# Substitutions in a minibinder against a Roseburia GerMN domain

A threonine, flanked by a glycine and an alanine, anchors this site on the GerMN domain-containing protein from Roseburia. An 81-residue minibinder meets it with both backbone and side chains.

Target sequence: MMEKRRQNMKRTSVTRKMALILAAIVLMTASGCGRRENADKEDNNITIYKSNENADGFDTETVSLDALTPENIMAELIDAGVVPSDVKVLDFKQEEDTITLDLSKTFEEYINQMGTAGEYATVGSVVNTYLDAYDAKAVSLLVEGGTWSTGHAEYETLQGRYTYDAQE

Starting binder: MPRFRLYADYSFLSPRNRRRLRRAAVHAFSGDPRGRRRFVRAYFDIRRRLTPGQRRRLRDVVYDVSGPRLYRLVRAAERAR

The predicted pose of the binder on its target:
């Protein structure tokens, strides 16, 4: 498996991301495993989702975490520029295929500065990243422990994976 | 999965210009300062080819698609011209 850890050399990271356009097809690594027999180093690799350059799909990048925690996943999303650095995970739980992810009010405040384009890209990146990291089918996304809304969208109680098909 | 809606009338914009605006809006929040300049440029490129009535509607579209921060940005850029 490709064991890429984030390096301090951002110049090198950008070049690798550009070169990885050719390798973006690999995306099966996390789902291809499917088995957790010993919780080795492979347990700490996750796939970060981010809206692509054309805002018509999601790019992915595999990153290695020191520990698989909801907070470490959010830190990678912050580092990738998906959300601002003041977003925090307030609570997290998983019940089989469903996760609950509770975020700080700063997430809602950030989304409300956007329109529909940024909202879809940001919420989709967060949702897809967490669903993939925990091999879940649905997420209950909360803000400060409760439901939240924007002026641009109605959210189902449980959300599945985001795609860009509906935007066309 | 949620459905996003545009509340403004955007029928006067070609599909290409809708995508251009959406793409520029996403990039303007990426942390790259060039993203905001590219958004303003895209806005005025689209605006240039519109009637006065469509230009007013374009502002409503920008608010819906791009949010209040980018809306204020293009309004300020308009005043500076």
């Amino acid at each position: 498996m490709m064991e890429k850890r984030r390096q301090n050399m951002k110049r090198t990271s950008v070049t690798r991301k550009m070169a990885l356009i050719l390798a973006a097809i690999v995306l099966m690594t996390a789902s291809g495993c499917g088995r957790r027999e010993n919780a080795d180093k492979e347990d700490n690799n996750i796939t970060i989702y981010k809206s692509n350059e054309n805002a018509d799909g999601f790019d992915t990048e595999t990153v290695s975490l020191d520990a698989l925690t909801p907070e470490n996943i959010m830190a990678e999303l912050i580092d990738a520029g998906v959300v601002p650095s003041d977003v925090k995970v307030l609570d997290f739980k998983q019940e089989e295929d469903t996760i609950t992810l509770d975020l700080s009010k700063t997430f809602e405040e950030y989304i409300n500065q956007m329109g529909t384009a940024g909202e879809y890209a940001t919420v989709g990146s967060v949702v897809n990243t967490y669903l993939d990291a925990y091999d879940a089918k649905a997420v209950s996304l909360l803000v400060e422990g409760g439901t939240w809304s924007t002026g641009h969208a109605e959210y189902e109680t449980l959300q599945g994976r985001y795609t860009y098909d509906a935007q066309e | 999965m949620p459905r996003f809606r545009l509340y403004a009338d955007y029928s006067f914009l070609s599909p290409r210009n809708r995508r251009r605006l959406r793409r520029a809006a996403v990039h303007a929040f990426s942390g790259d300062p060039r993203g905001r300049r590219r958004f303003v440029r895209a806005y005025f490129d689209i605006r240039r080819r519109l009637t006065p009535g469509q230009r007013r509607r374009l502002r409503d579209v920008v608010y819906d698609v791009s949010g209040p921060r980018l809306y204020r940005l293009v309004r300020a850029a308009e005043r500076a011209r």

All structures here are computed, so every effect on binding is a prediction, not a measurement.

Initially, binder residues 64 to 66 form backbone hydrogen bonds with target Gly115, Thr116 and Ala117. The binder's N-terminal loop lies along target His152 and Tyr162, and its first helix faces target Glu53 to Ala55. Each trial alters the parent, meaning the best design so far, and is judged against it.

## The N-terminal loop and the turn after helix 3

Problem 1. Binder Leu6 grazes target Thr116. What does Leu6Phe do?

Solution. The variant ranks about level, and the parent stays. The ring rests against Thr116, but the added contact brings no evident benefit.

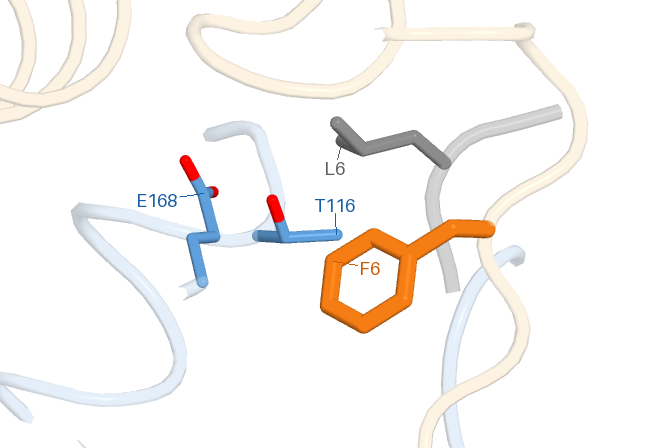
Leu6Phe near target Thr116 and Glu168, with the old side chain gray, the new one orange and target residues blue. Dashes in these pictures mark polar contacts in a single prediction; only those that persist from model to model count as bonds in the text.

Problem 2. Binder Gly67 lies in light contact with target Gln113, Met114 and Gly115. How does Gly67Trp fare?

Solution. It ranks worse and is dropped. No reliable pose emerges; perhaps the turn needs glycine's flexibility or lacks room for an indole.

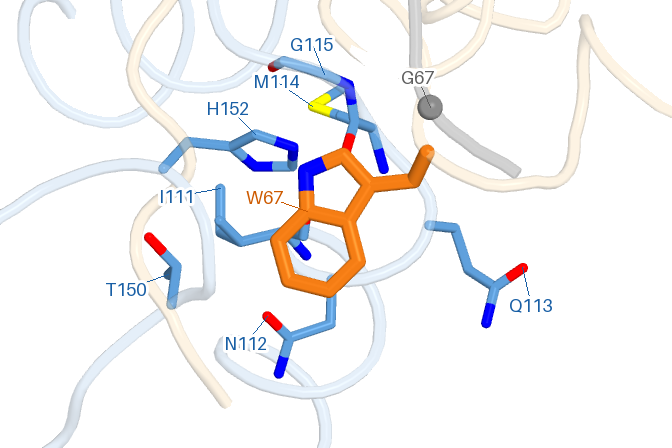
Gly67Trp laid onto the parent's pose, near target Gln113, Met114 and Gly115.

Problem 3. Binder Pro2 sits against target Tyr155 and Tyr162. What follows from Pro2Ala?

Solution. A weaker binder is expected, so proline stays. The variant's placement is uncertain, but alanine plausibly loses both the rigidity and the ring surface that suit aromatic neighbors.

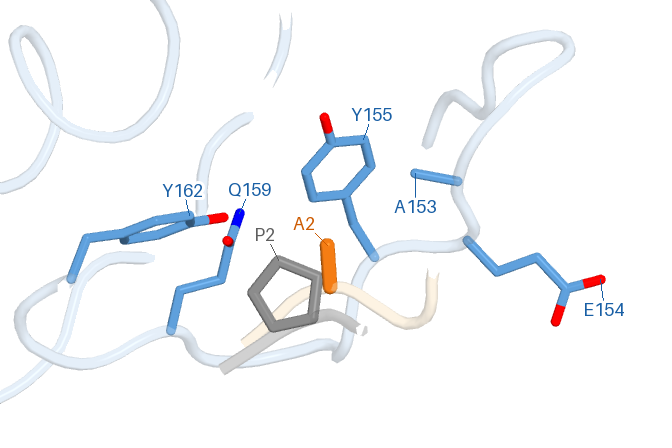
Pro2Ala near target Tyr155 and Tyr162.

## Helices 3 and 4

Problem 4. Binder Asp64 makes a backbone hydrogen bond with target Thr116, and Arg69 brushes target Gln113. What do Asp64Thr and Arg69Lys do together?

Solution. The ranking hardly moves, and neither is kept. Both contacts persist, while binder Leu6 gains contact with target His152 and binder Phe29 with target Tyr110. A backbone bond can survive a side-chain swap, and lysine preserves arginine's charge.

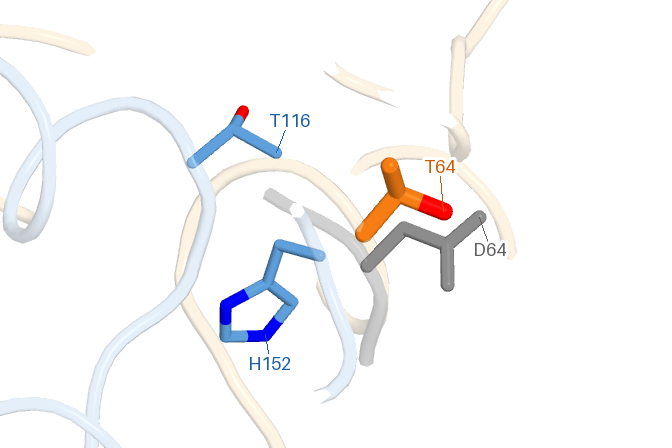
Asp64Thr beside target Thr116 and His152.

Problem 5. Binder Arg69, in helix 4, only skims target Gln113. How does Arg69Phe compare?

Solution. This design is expected to be a stronger binder and becomes the parent. Phe69 also only skims Gln113, so the contacts do not explain the gain.

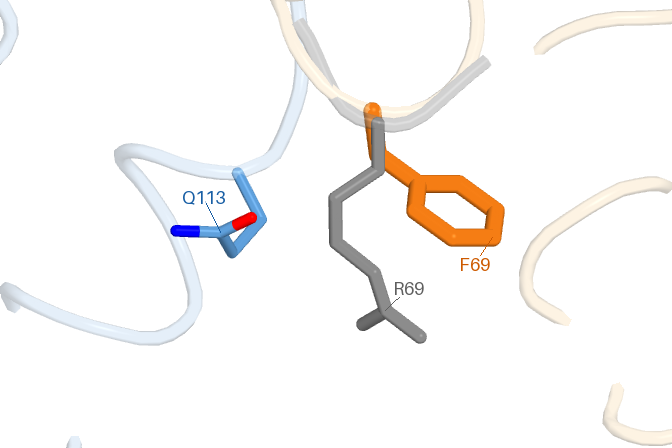
Arg69Phe beside target Gln113.

Problem 6. The backbone of binder Val65 hydrogen-bonds with target Thr116 and Ala117, and that of Ser66 with target Gly115. What comes of Val65Ile with Ser66Ala?

Solution. The pair ranks better, and both carry forward. The bonds remain, and binder Phe69 now settles against target Gln113. Alanine favors helices and isoleucine adds nonpolar bulk, which may steady this segment, though their contributions cannot be separated.

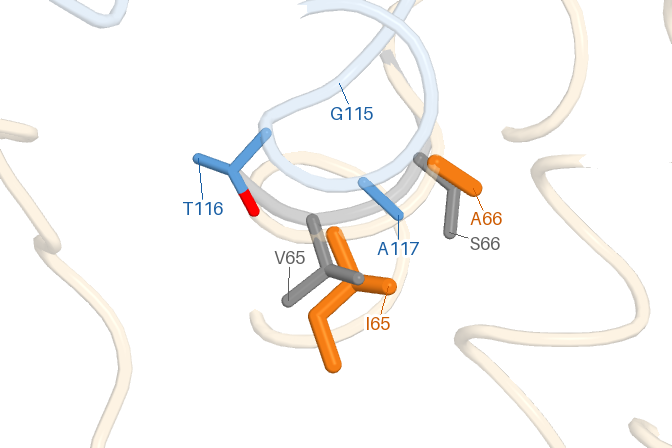
Val65Ile and Ser66Ala beside target Gly115, Thr116 and Ala117.

Problem 7. Binder Ala66 bonds to target Gly115 through the backbone. What is the effect of Ala66Tyr?

Solution. The variant is expected to be a much weaker binder and is discarded. It has no dependable pose. Where two backbones approach this closely, a large ring probably cannot fit.

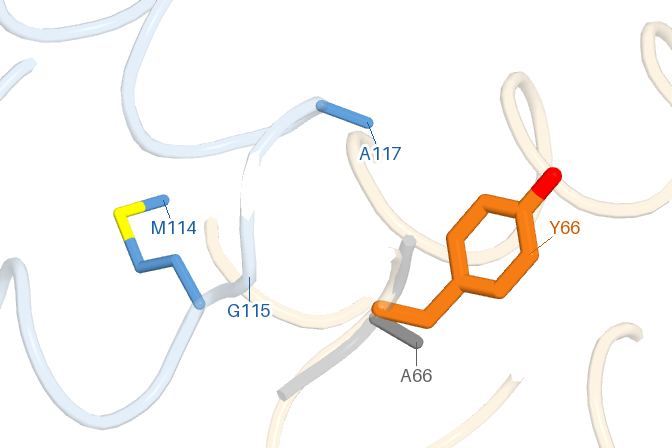
Ala66Tyr near target Met114, Gly115 and Ala117.

## The contacts with target Glu53 and Gln113

Problem 8. In this parent, binder His27 of helix 1 makes only slight contact with target Glu53. What does His27Tyr change?

Solution. The two designs rank alike, so histidine remains. Tyrosine touches Glu53 just as lightly, suggesting that neither ring contributes much here.

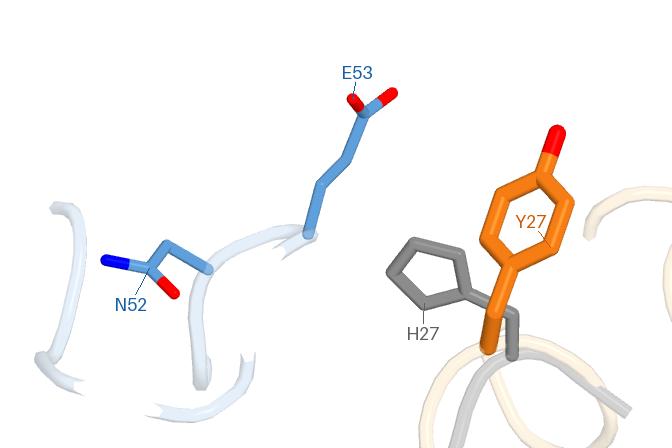
His27Tyr near target Asn52 and Glu53.

Problem 9. Binder Phe69 now rests on target Gln113 and shares a backbone hydrogen bond with it. Where does Phe69Leu rank?

Solution. It comes out about even and is not adopted. Leucine keeps the packing without the bond. Since phenylalanine outranked arginine and leucine matches it, nonpolar character may matter more than aromaticity.

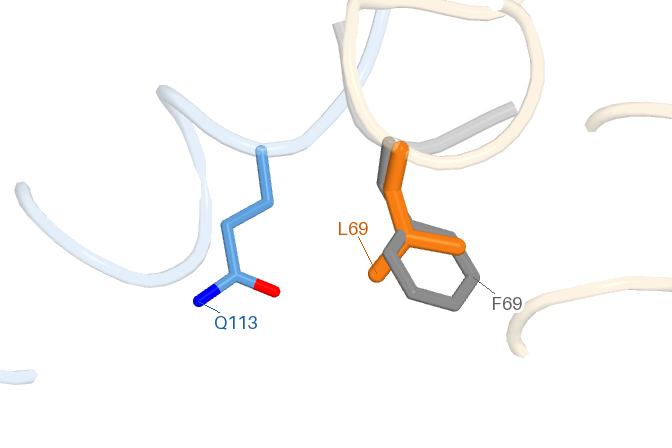
Phe69Leu beside target Gln113.

## Helices 1 and 3 around target Met114 to Ala121

Problem 10. Binder Ala25 grazes target Ala117, while Val26 nestles among target Ala55, Ala117 and Ala121. What results from Ala25Asp with Val26Ala?

Solution. The pair ranks far worse and is rejected. Asp25 hydrogen-bonds to the backbone of target Gly115, Thr116 and Ala117, but Ala26 reaches only Ala117.

Elsewhere, binder Arg5 and Ile65 gain bonds to target Thr150 and Thr116, respectively. Binder Pro2 loses target Tyr120, Arg3 loses target Glu154, and Arg22 loses Ala117. Burying a charge, thinning the nonpolar packing, or both could outweigh the new bonds.

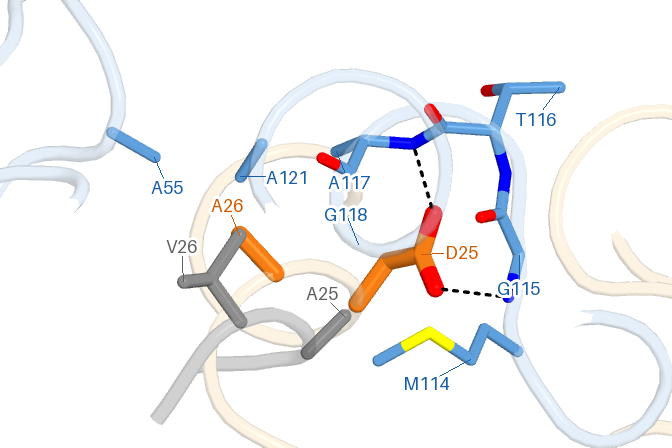
Val26Ala and Ala25Asp near target Ala55, Gly115, Thr116, Ala117 and Ala121.

Problem 11. Binder Phe29 lies against target Tyr110 and Met114. How does Phe29Met perform?

Solution. Much weaker binding is expected, and phenylalanine stays. Methionine touches Met114 and Gly118 but misses Tyr110. Binder Phe69 loses its hold on target Gln113, although binder Arg38 gains a hydrogen bond to target Asn54. A broad, rigid ring probably braces this patch better than a flexible chain.

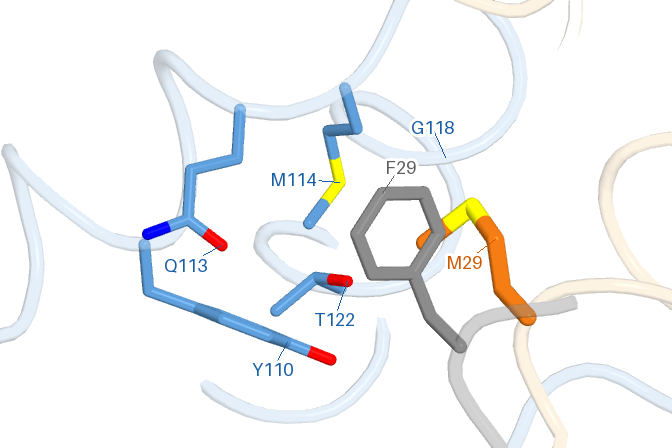
Phe29Met near target Tyr110, Met114 and Gly118.

Problem 12. Binder Tyr63 brushes target Gly115 and His152, and Ala66 has its backbone bond with Gly115. What happens with Tyr63Ser and Ala66Val?

Solution. The combination ranks far worse and is set aside. Ser63 has no lasting target contact. Val66 keeps the bond, but binder Phe29 loses target Tyr110 and binder Phe69 loses target Gln113. Branched valine may crowd the junction, or removing the tyrosine may loosen the binder's fold.

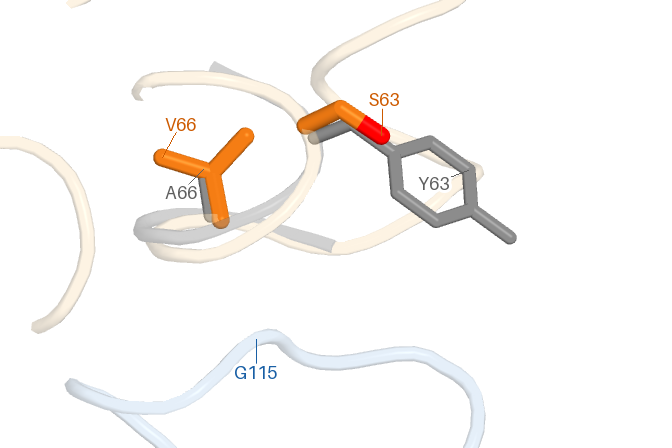
Ala66Val and Tyr63Ser near target Gly115.

## Helix 2 and the start of helix 1

Problem 13. Binder Gly35, in helix 2, has no consistent contact with the target. What does Gly35Asp do?

Solution. It ranks better and enters the parent. Asp35 also stays clear of the target, while binder Arg23 gains contact with target Glu53. The effect is presumably indirect, perhaps a steadier helix in this arginine-rich binder.

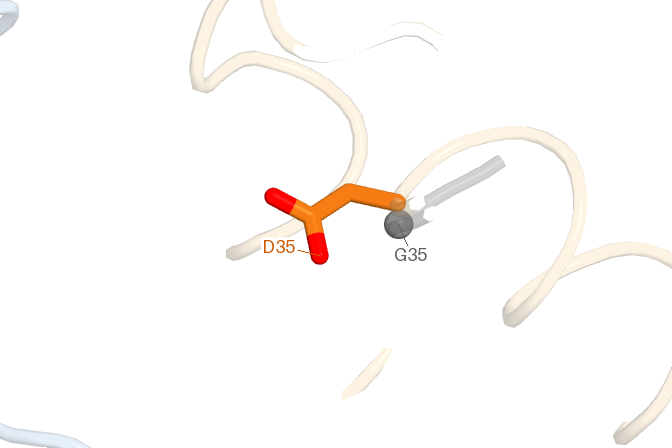
Gly35Asp, with no target residue close enough to draw.

Problem 14. Binder Arg16, in helix 1, likewise lacks a regular target partner. What is the outcome of Arg16Glu?

Solution. Expected binding is essentially unchanged, and arginine is retained. Glutamate finds no partner either, which probably explains why reversing the charge matters so little.

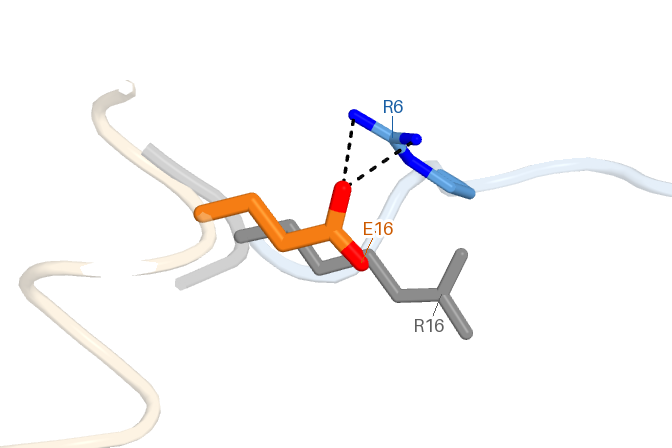
Arg16Glu near target Arg6.

## The two flanks of target Thr116 and Ala117

Problem 15. Binder Tyr7 grazes target Gly151, while Arg22 lies on target Ala117 and forms a salt bridge with target Glu168. How do Tyr7Leu and Arg22Tyr fare?

Solution. Together they are expected to make a stronger binder, and both are kept. Leu7 has no stable target contact, and Tyr22 gives up the salt bridge while covering Ala55 and Ala117. Binder Leu6 closes on target Thr116, and binder Arg19 and His27 bond to the backbone of target Asn54 and Asn52, respectively. A ring may suit the alanine patch, but neither substitution is tested alone.

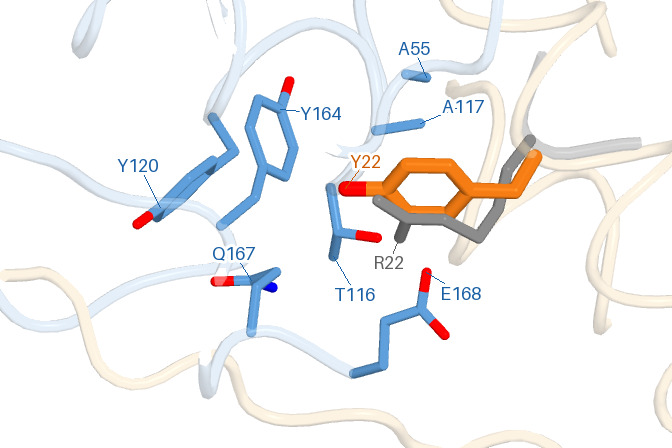
Arg22Tyr near target Ala55, Ala117 and Glu168.

Problem 16. Binder Asp64 and Ala66 make backbone bonds with target Thr116 and Gly115, respectively. What do Asp64Gln and Ala66Ser yield?

Solution. The variant ranks worse, leaving the parent in place. Both bonds survive, so the contacts offer no explanation. A preference for alanine at 66 would fit the earlier trials, but Gln64 could also be responsible.

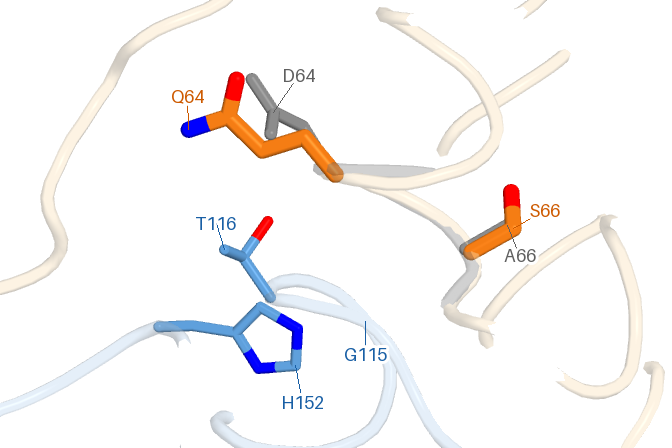
Asp64Gln and Ala66Ser near target Gly115, Thr116 and His152.

## The whole interface

The best design comes from trial 15 and carries Tyr7Leu, Arg22Tyr, Gly35Asp, Val65Ile, Ser66Ala and Arg69Phe. It ranks far better than the starting binder, and its interface is predicted with confidence.

Final binder: MPRFRLLADYSFLSPRNRRRLYRAAVHAFSGDPRDRRRFVRAYFDIRRRLTPGQRRRLRDVVYDIAGPFLYRLVRAAERAR

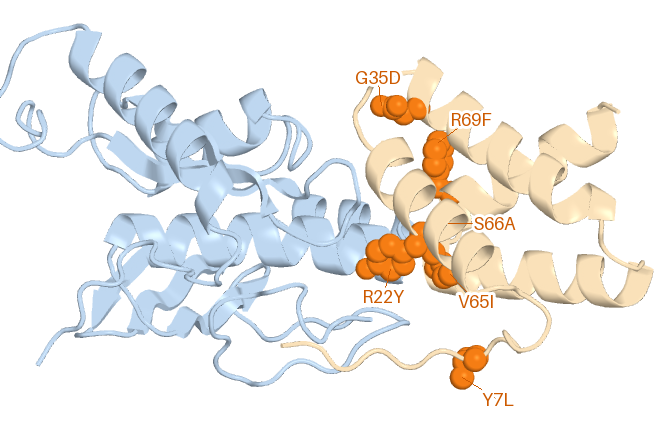
The final complex, with the target pale blue, the binder pale orange and side chains that differ from the start as orange spheres.

The predictions favor backbone hydrogen bonds from binder residues 64 to 66 to target Gly115, Thr116 and Ala117, with isoleucine at 65, a small alanine at 66 and glycine at 67.

Around this core, they favor nonpolar and aromatic binder side chains: Tyr22 and Val26 on the target's alanine patch, Phe29 against target Tyr110 and Met114, and phenylalanine or leucine at 69 beside target Gln113. In the N-terminal loop, binder Pro2 meets target tyrosines, while the backbones of Arg3 and Arg5 pair with target Glu154 and His152. Binder Phe4 packs between target Thr116, Tyr120 and His152, though it is never varied. Away from the interface, aspartate is preferred to glycine at binder position 35.

The modeled results argue against bulk at binder positions 66 and 67, against replacing the rings of Pro2 and Phe29, and against pairing a charge at 25 with a smaller residue at 26, even when that adds hydrogen bonds.